# Side-chain swaps in a minibinder against a bacterial ABC transporter ATPase

The target was a bacterial protein described as an ABC transporter ATPase, possibly one domain of it.

Target sequence: MPRQPFDRLPDSARLWVFAASRPLEVAERDALLGAVDAFLDQWNAHRVALDCARDLRYDQFLIVGVDQEAAGVSGCSVDALVRTMKGLGQQLGVDLVDHASVFFREGGSIRRATRDDFGQAATSGAVTPETCVFDNTVQTVGALRAGAWEAPAARTWHGRAFF

The starting design was a helical minibinder of 83 residues.

Starting sequence: MAELVRRAIEVLRQFLMHYEGDAEDSEGGEGAEEALDFLLFLLRRVPDPRRFLAEMDRELERQRGEPAVEPALRIVRRVRREQ

A model of the two together, with the target as the first chain:
Amino acid sequence: MPRQPFDRLPDSARLWVFAASRPLEVAERDALLGAVDAFLDQWNAHRVALDCARDLRYDQFLIVGVDQEAAGVSGCSVDALVRTMKGLGQQLGVDLVDHASVFFREGGSIRRATRDDFGQAATSGAVTPETCVFDNTVQTVGALRAGAWEAPAARTWHGRAFF
Amino acid sequence: MAELVRRAIEVLRQFLMHYEGDAEDSEGGEGAEEALDFLLFLLRRVPDPRRFLAEMDRELERQRGEPAVEPALRIVRRVRREQ
Repeated sequence: MPRQPFDRLPDSARLWVFAASRPLEVAERDALLGAVDAFLDQWNAHRVALDCARDLRYDQFLIVGVDQEAAGVSGCSVDALVRTMKGLGQQLGVDLVDHASVFFREGGSIRRATRDDFGQAATSGAVTPETCVFDNTVQTVGALRAGAWEAPAARTWHGRAFF
Repeated sequence: MAELVRRAIEVLRQFLMHYEGDAEDSEGGEGAEEALDFLLFLLRRVPDPRRFLAEMDRELERQRGEPAVEPALRIVRRVRREQ
């Protein structure tokens, strides 16, 4: 079946993280996931359906995965995915393709800051190498499962960039 | 230095691939803008930006043929010209 449960994807599956600029309300989440499911049901590369899945973490991070064993994504496939996420974000009044922000935990909350503001926080000590960050550039489901996505800054590129 | 250079290249390529659309947008797409912004941010925090860029160029040349290396190299060389 082309669209499948996320937990059935192999570790080698390619992965995208689309971070919402704010947490989604229940109605927004339901609308987003319904539209994402409709897109994924038609998503293909060179007219071959992709074996794909999605998940939503913390009502804020939409995760899309593709098992590329049978059919790999094309440039057009990735472009269609990104355009769809931009359009859905516009419909919901959030940004789903926020490539410039640092997402991190502060207490029990997930915060979003510019790189400059996160850098200032690192300089002042408000964030540290042990601060939990979200590395939204993680490429595979295996990396996600191994703890490379939600991790202390010291274990991600943020550690070298900010500390 | 070699570790940070390798990791920086990995992140640049990830940005170019993650938000990259069709190859036609490789220089002006969201991935390219993110990669450029990230590189400029790093250069303000490394001790010797010129040497850092030279090492990135050398390593990207060794990696030719791998995904996103061509657009990453173009970004690095654009920034080197502006140094």

The target site combined aromatic residues (Trp16, Trp157, Phe162), polar ones (His99, Asn136, Thr137) and basic ones (Lys86, Arg115, Arg160). The binder's first helix lay along target Arg160, Trp157, Thr137 and Trp16, and its second along Lys86, His99, Arg115 and Phe162.

All structures and binding changes described here were predicted by computation, not observed in experiments. Each round applied swaps to the baseline, the best binder up to that point.

## The third helix and the contacting helices

In round 1, Pro49→Arg was predicted to be neutral, and the baseline stood. Neither residue, in the binder's third helix, made steady contact with the target. Elsewhere, binder Glu3 gained packing on target Arg160, while binder His18 lost its hydrogen bond to the backbone of target Asn136.

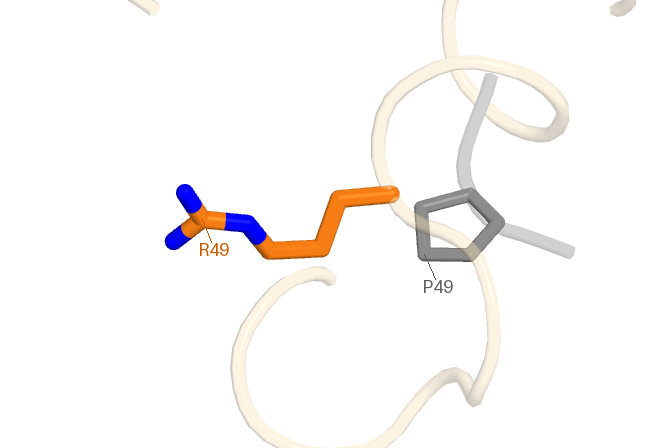
Pro49→Arg, with no target residue near enough to draw; close-ups show old side chains in gray, new ones in orange and target residues in blue. The close-ups each come from a single predicted structure, whose polar contacts are dashed; the text counts only contacts that most of the models share.

Round 2, Gln14→Asn/Glu30→Ala/Asp37→Val, underperformed in silico and gave no reliable pose. Binder Gln14 had hydrogen-bonded to target Thr137, Glu30 had formed a salt bridge with target Lys86, and Asp37 had grazed target Arg115. Shortening the amide and removing both acids may have cost polar interactions, but the effects could not be separated.

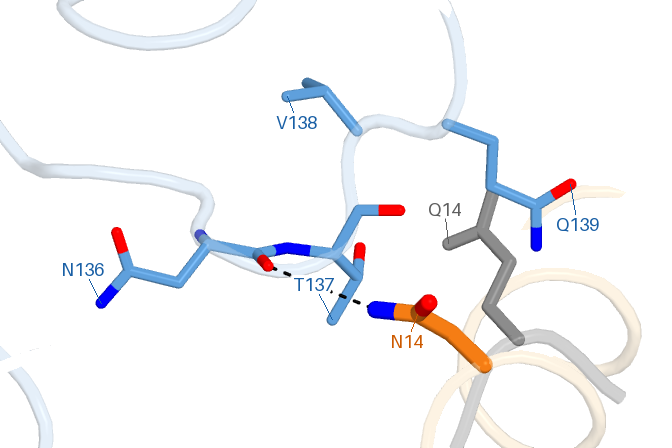
Gln14→Asn near target Asn136, Thr137, Val138 and Gln139.

Arg45→Trp, in round 3, was predicted to be strongly deleterious, leaving the binder's placement uncertain. This second-helix arginine had no steady target contact, so lost contacts did not explain the result. A bulky, uncharged ring may have been a poor match for the surface around target Asp116.

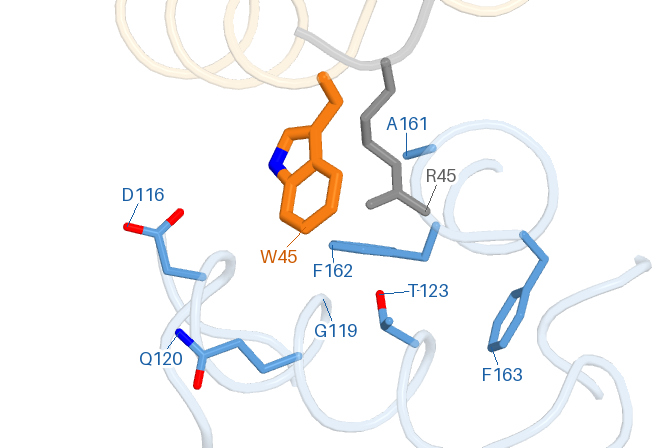
Arg45→Trp near target Asp116, Gln120, Ala161 and Phe162.

## The end of the first helix and the Arg115 edge

Round 4, Met17→Arg/His18→Gln/Asp37→Glu, outperformed the baseline in silico by a wide margin, and all three swaps were carried forward. Binder Met17 had only brushed target Arg14 and Gln139, whereas Arg17 hydrogen-bonded to both through its backbone. His18 had packed on target Trp16; Gln18 kept the bond to target Asn136, packed on Thr137 and made backbone hydrogen bonds to Arg14 and Trp16. Binder Glu37 lightly touched target His99, Ala100 and Arg115.

Binder Tyr19 also gained packing on target Val78, and binder Asp22 a backbone bond with target Val73. The end of the first helix seemed better seated, though no single swap could be credited.

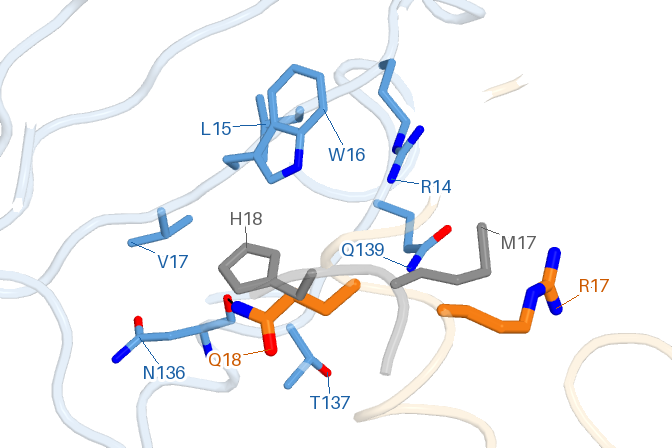
His18→Gln and Met17→Arg near target Arg14, Trp16, Asn136, Thr137 and Gln139.

In round 5, Glu37→Asn was predicted to diminish binding sharply. The shorter, neutral side chain grazed only target Arg115. The pose shifted, and binder Arg7 and Glu10 lost their contacts with target Arg160, including Glu10's salt bridge. A negative charge near Arg115 may have helped position the binder despite little direct contact.

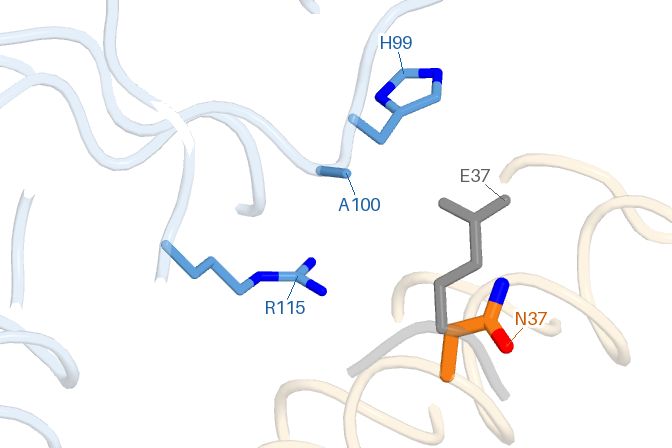
Glu37→Asn near target His99, Ala100 and Arg115.

Phe15→Ile/Tyr19→Thr/Ala23→Leu underperformed badly in silico in round 6, with no dependable pose. Binder Phe15 had packed on target Arg115, Thr137 and Trp157, and Tyr19 on target Trp16, Val78 and Val82. Ala23, in the loop, had just reached target His46. Smaller, branched side chains probably could not fill the space left by the rings, although the leucine may also have contributed.

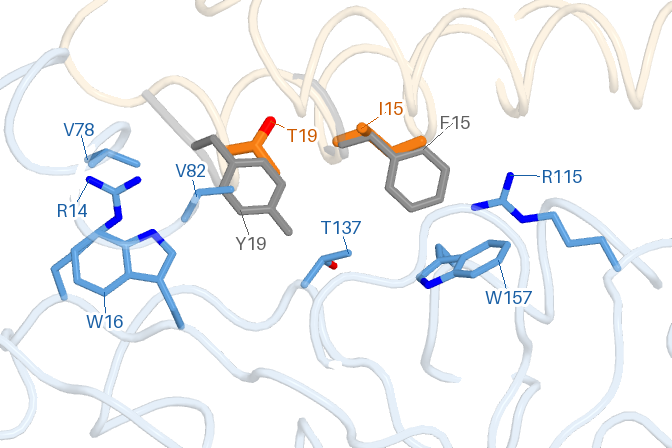
Tyr19→Thr and Phe15→Ile, with the variant laid onto the earlier pose, near target Trp16, Val78, Val82, Arg115 and Trp157.

Round 7 tested Gln18→Lys, which was predicted to be neutral and was not kept. Lysine reproduced glutamine's hydrogen bonds to target Arg14, Trp16 and Asn136 and its packing on Thr137. Either long side chain with a hydrogen-bond donor at its tip apparently sufficed.

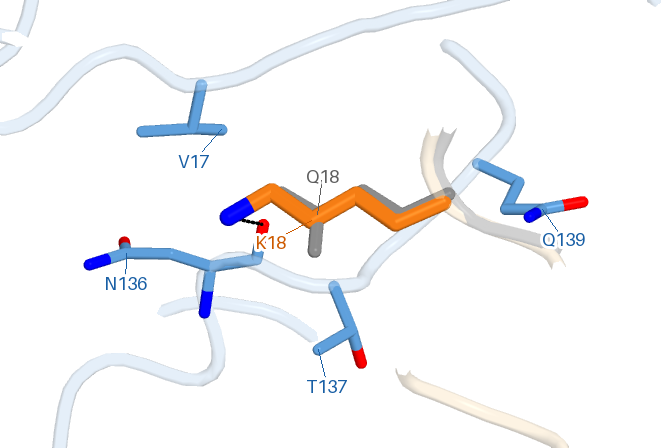
Gln18→Lys near target Val17, Asn136, Thr137 and Gln139.

## Around target Arg160 and His99

Arg7→Lys, in round 8, was predicted to be highly deleterious. Binder Arg7 had packed on target Arg160, but lysine found no steady partner. As the pose moved, binder Glu10 lost Arg160 and binder Gln14 lost target Asp135. Arginine's flat guanidinium group can stack against another arginine, which may explain why keeping the charge was not enough.

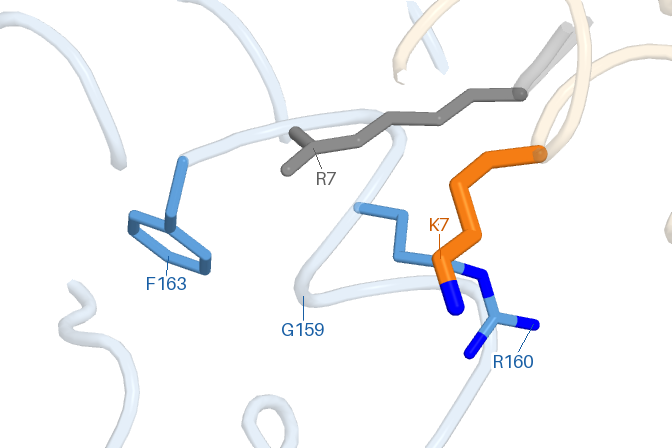
Arg7→Lys near target Gly159, Arg160 and Phe163.

In round 9, Glu37→Ala fell far short of the baseline in silico. Alanine kept only a glancing contact with target Arg115. The pose shifted, the Glu10 and Gln14 contacts lost in round 8 broke again, and binder Arg17 came close to the like-charged target Arg14. As with asparagine, the result suggested that glutamate's charge or reach mattered.

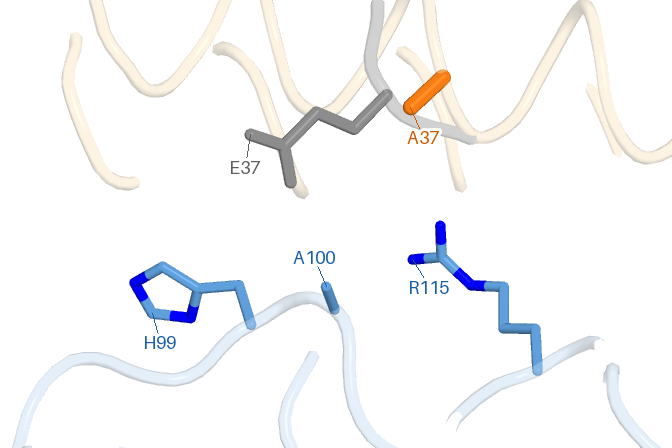
Glu37→Ala near target His99, Ala100 and Arg115.

Round 10, Glu33→Trp, was predicted to diminish binding. The second-helix glutamate had skimmed target Lys86 and His99, while tryptophan made no lasting contact. Binder Gln14 and Arg17 lost hydrogen bonds to target Asp135 and Gln139, respectively. The ring seemed to give up a favorable charge without gaining any packing.

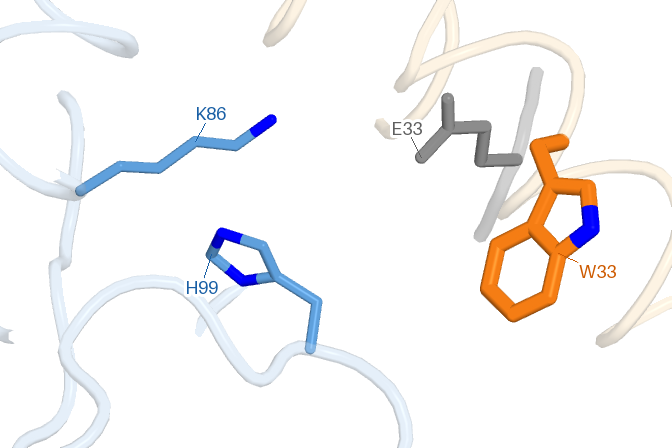
Glu33→Trp near target Lys86 and His99.

## Aromatic packing and its polar rim

Tyr19→Met/Glu33→Gln/Arg44→Leu, in round 11, was predicted to be severely deleterious and yielded no credible pose. It removed the binder ring that packed on target Trp16, Val78 and Val82, the acid near target Lys86, and Arg44's salt bridge with target Asp116. Any of these losses could have mattered.

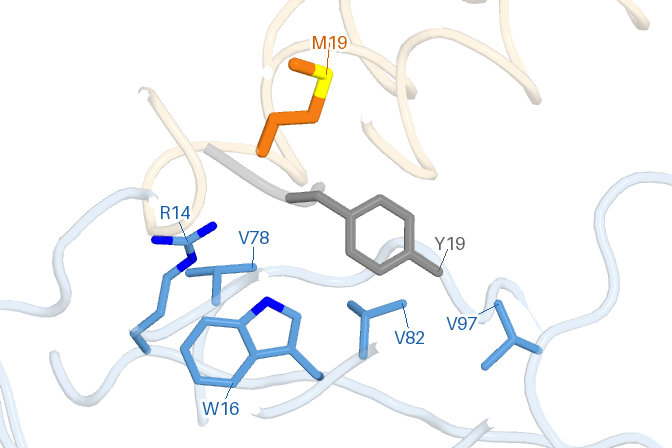
Tyr19→Met, with the variant laid onto the earlier pose, near target Trp16, Val78, Val82 and Val97.

In round 12, Glu20→Tyr/Ala23→Gln/Phe41→Arg underperformed heavily in silico. Binder Tyr20 packed on target Val78 and hydrogen-bonded to Asp79, replacing Glu20's backbone bond to target Arg14, and binder Gln23 packed on target Gly75. However, binder Arg41 retained none of phenylalanine's packing on target Arg115, Asp116 and Phe162. The pose shifted, and binder Val11 left target Trp157. The new loop contacts apparently could not offset these losses.

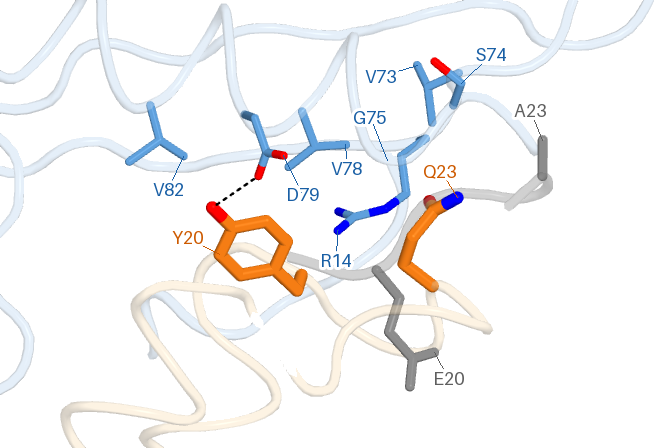
Glu20→Tyr and Ala23→Gln near target Arg14, Gly75, Val78 and Asp79.

Gln14→Arg was predicted to be deleterious in round 13. Binder Gln14 had hydrogen-bonded to target Asp135, Thr137 and Arg160 and packed on Trp157. Arginine kept Thr137 and formed a salt bridge with Asp135, but gave up Arg160 and Trp157. Binder Glu10 also lost target Arg160, and binder Phe15 lost target Trp157. A neutral amide, able to both donate and accept hydrogen bonds, probably fitted better between the target's opposite charges.

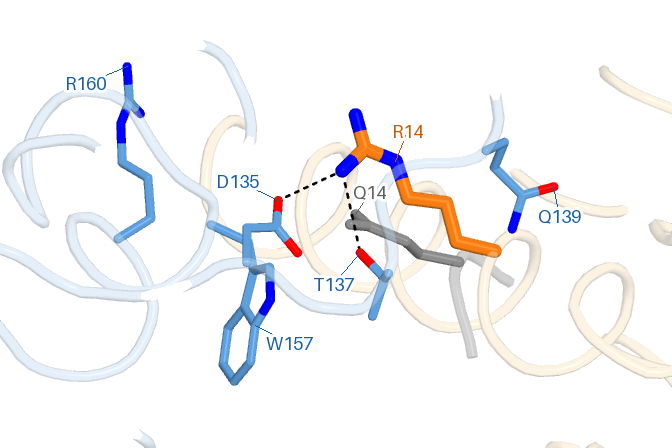
Binder Gln14→Arg near target Asp135, Thr137, Trp157 and Arg160.

## The third helix, the Trp16 patch and the loop

Round 14 applied Pro49→Arg to the baseline from round 4, where it was predicted to boost binding and was carried forward. Neither residue steadily touched the target, so contacts offered no explanation. An effect on the binder's own helix was possible, but the neutral result in round 1 argued against a general benefit.

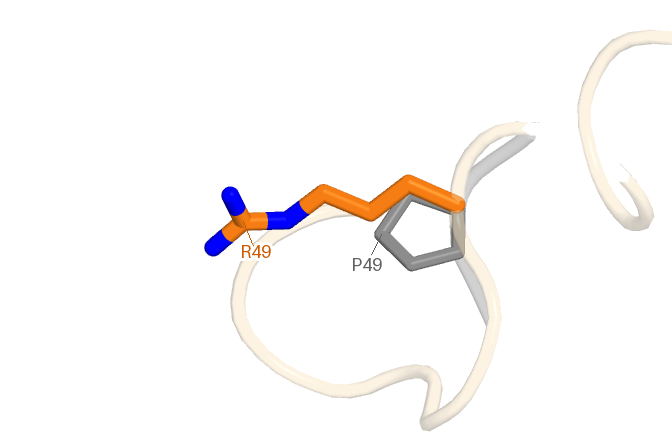
Pro49→Arg, with no target residue close enough to be shown.

Gln18→Met/Asp25→Ser/Glu34→Arg underperformed in silico in round 15. Binder Met18 packed on target His99 in place of glutamine's hydrogen bonds, and loop position 25 remained without a steady contact. Binder Arg34 lost glutamate's salt bridge with target Arg115 and only brushed His99. The pose shifted, and binder Arg7 and Glu10 lost target Arg160. Both the missing donor and the charge reversal were plausible causes.

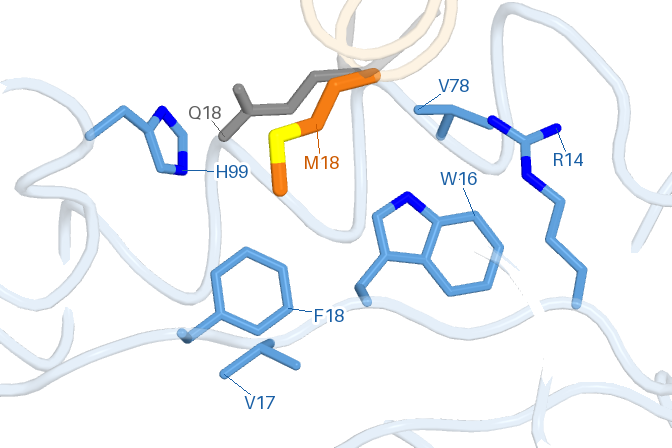
Gln18→Met, with the old binder laid onto the new pose, near target Arg14, Trp16, Val78 and His99.

In round 16, Asp22→His was predicted to weaken binding. In the binder's loop, aspartate had made a backbone-to-backbone hydrogen bond with target Val73 and packed on Ser74. Histidine instead packed on and hydrogen-bonded to target Asp79, which seemed a poorer way to hold the loop.

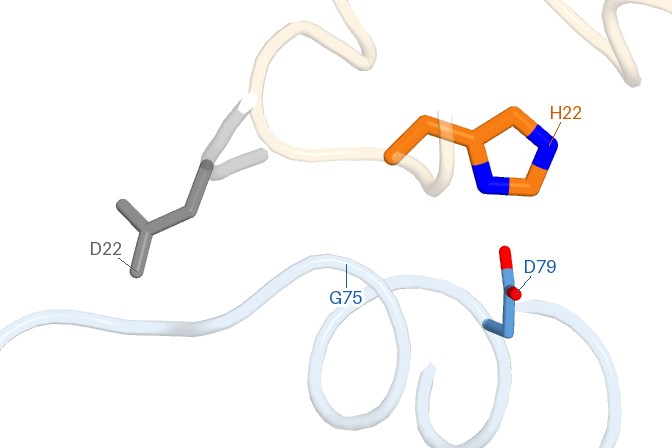
Asp22→His, with the old binder laid onto the new pose, near target Gly75 and Asp79.

## What the target favors in a binder

The best design came from round 14 and carried Met17→Arg/His18→Gln/Asp37→Glu/Pro49→Arg. It far outperformed the start in silico, and its interface was predicted with confidence.

Final sequence: MAELVRRAIEVLRQFLRQYEGDAEDSEGGEGAEEALEFLLFLLRRVPDRRRFLAEMDRELERQRGEPAVEPALRIVRRVRREQ

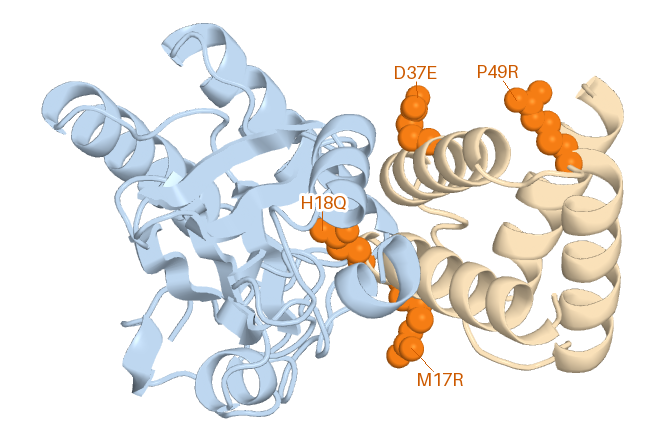
The final complex, with the target in pale blue, the binder in pale orange and side chains that differ from the start as orange spheres.

The predictions favored nonpolar packing from binder Val11, Phe15 and Phe38 on target Trp157, from Tyr19 on target Trp16, Val78 and Val82, and from Phe41 on target Phe162. Evidence for keeping the rings came only from combined swaps, and Val11 and Phe38 were never varied.

Along the first helix, the preferred binder residues were Arg7 and Glu10 against target Arg160, glutamine at 14 beside target Asp135 and Thr137, and glutamine or lysine at 18 beside target Asn136. Binder Arg17, Glu20 and Asp22 added backbone hydrogen bonds. The second helix was best served by charges complementary to the target's: glutamates at 30, 33, 34 and 37 toward Lys86, His99 and Arg115, and arginines at 44 and 45, which formed salt bridges with Asp116 in the final model.

The predictions disfavored short neutral residues at binder position 37, lysine at 7, arginine at 14, histidine at 22 and tryptophan at 33 or 45. New local contacts generally did not pay off when established ones were lost, especially those with target Arg160.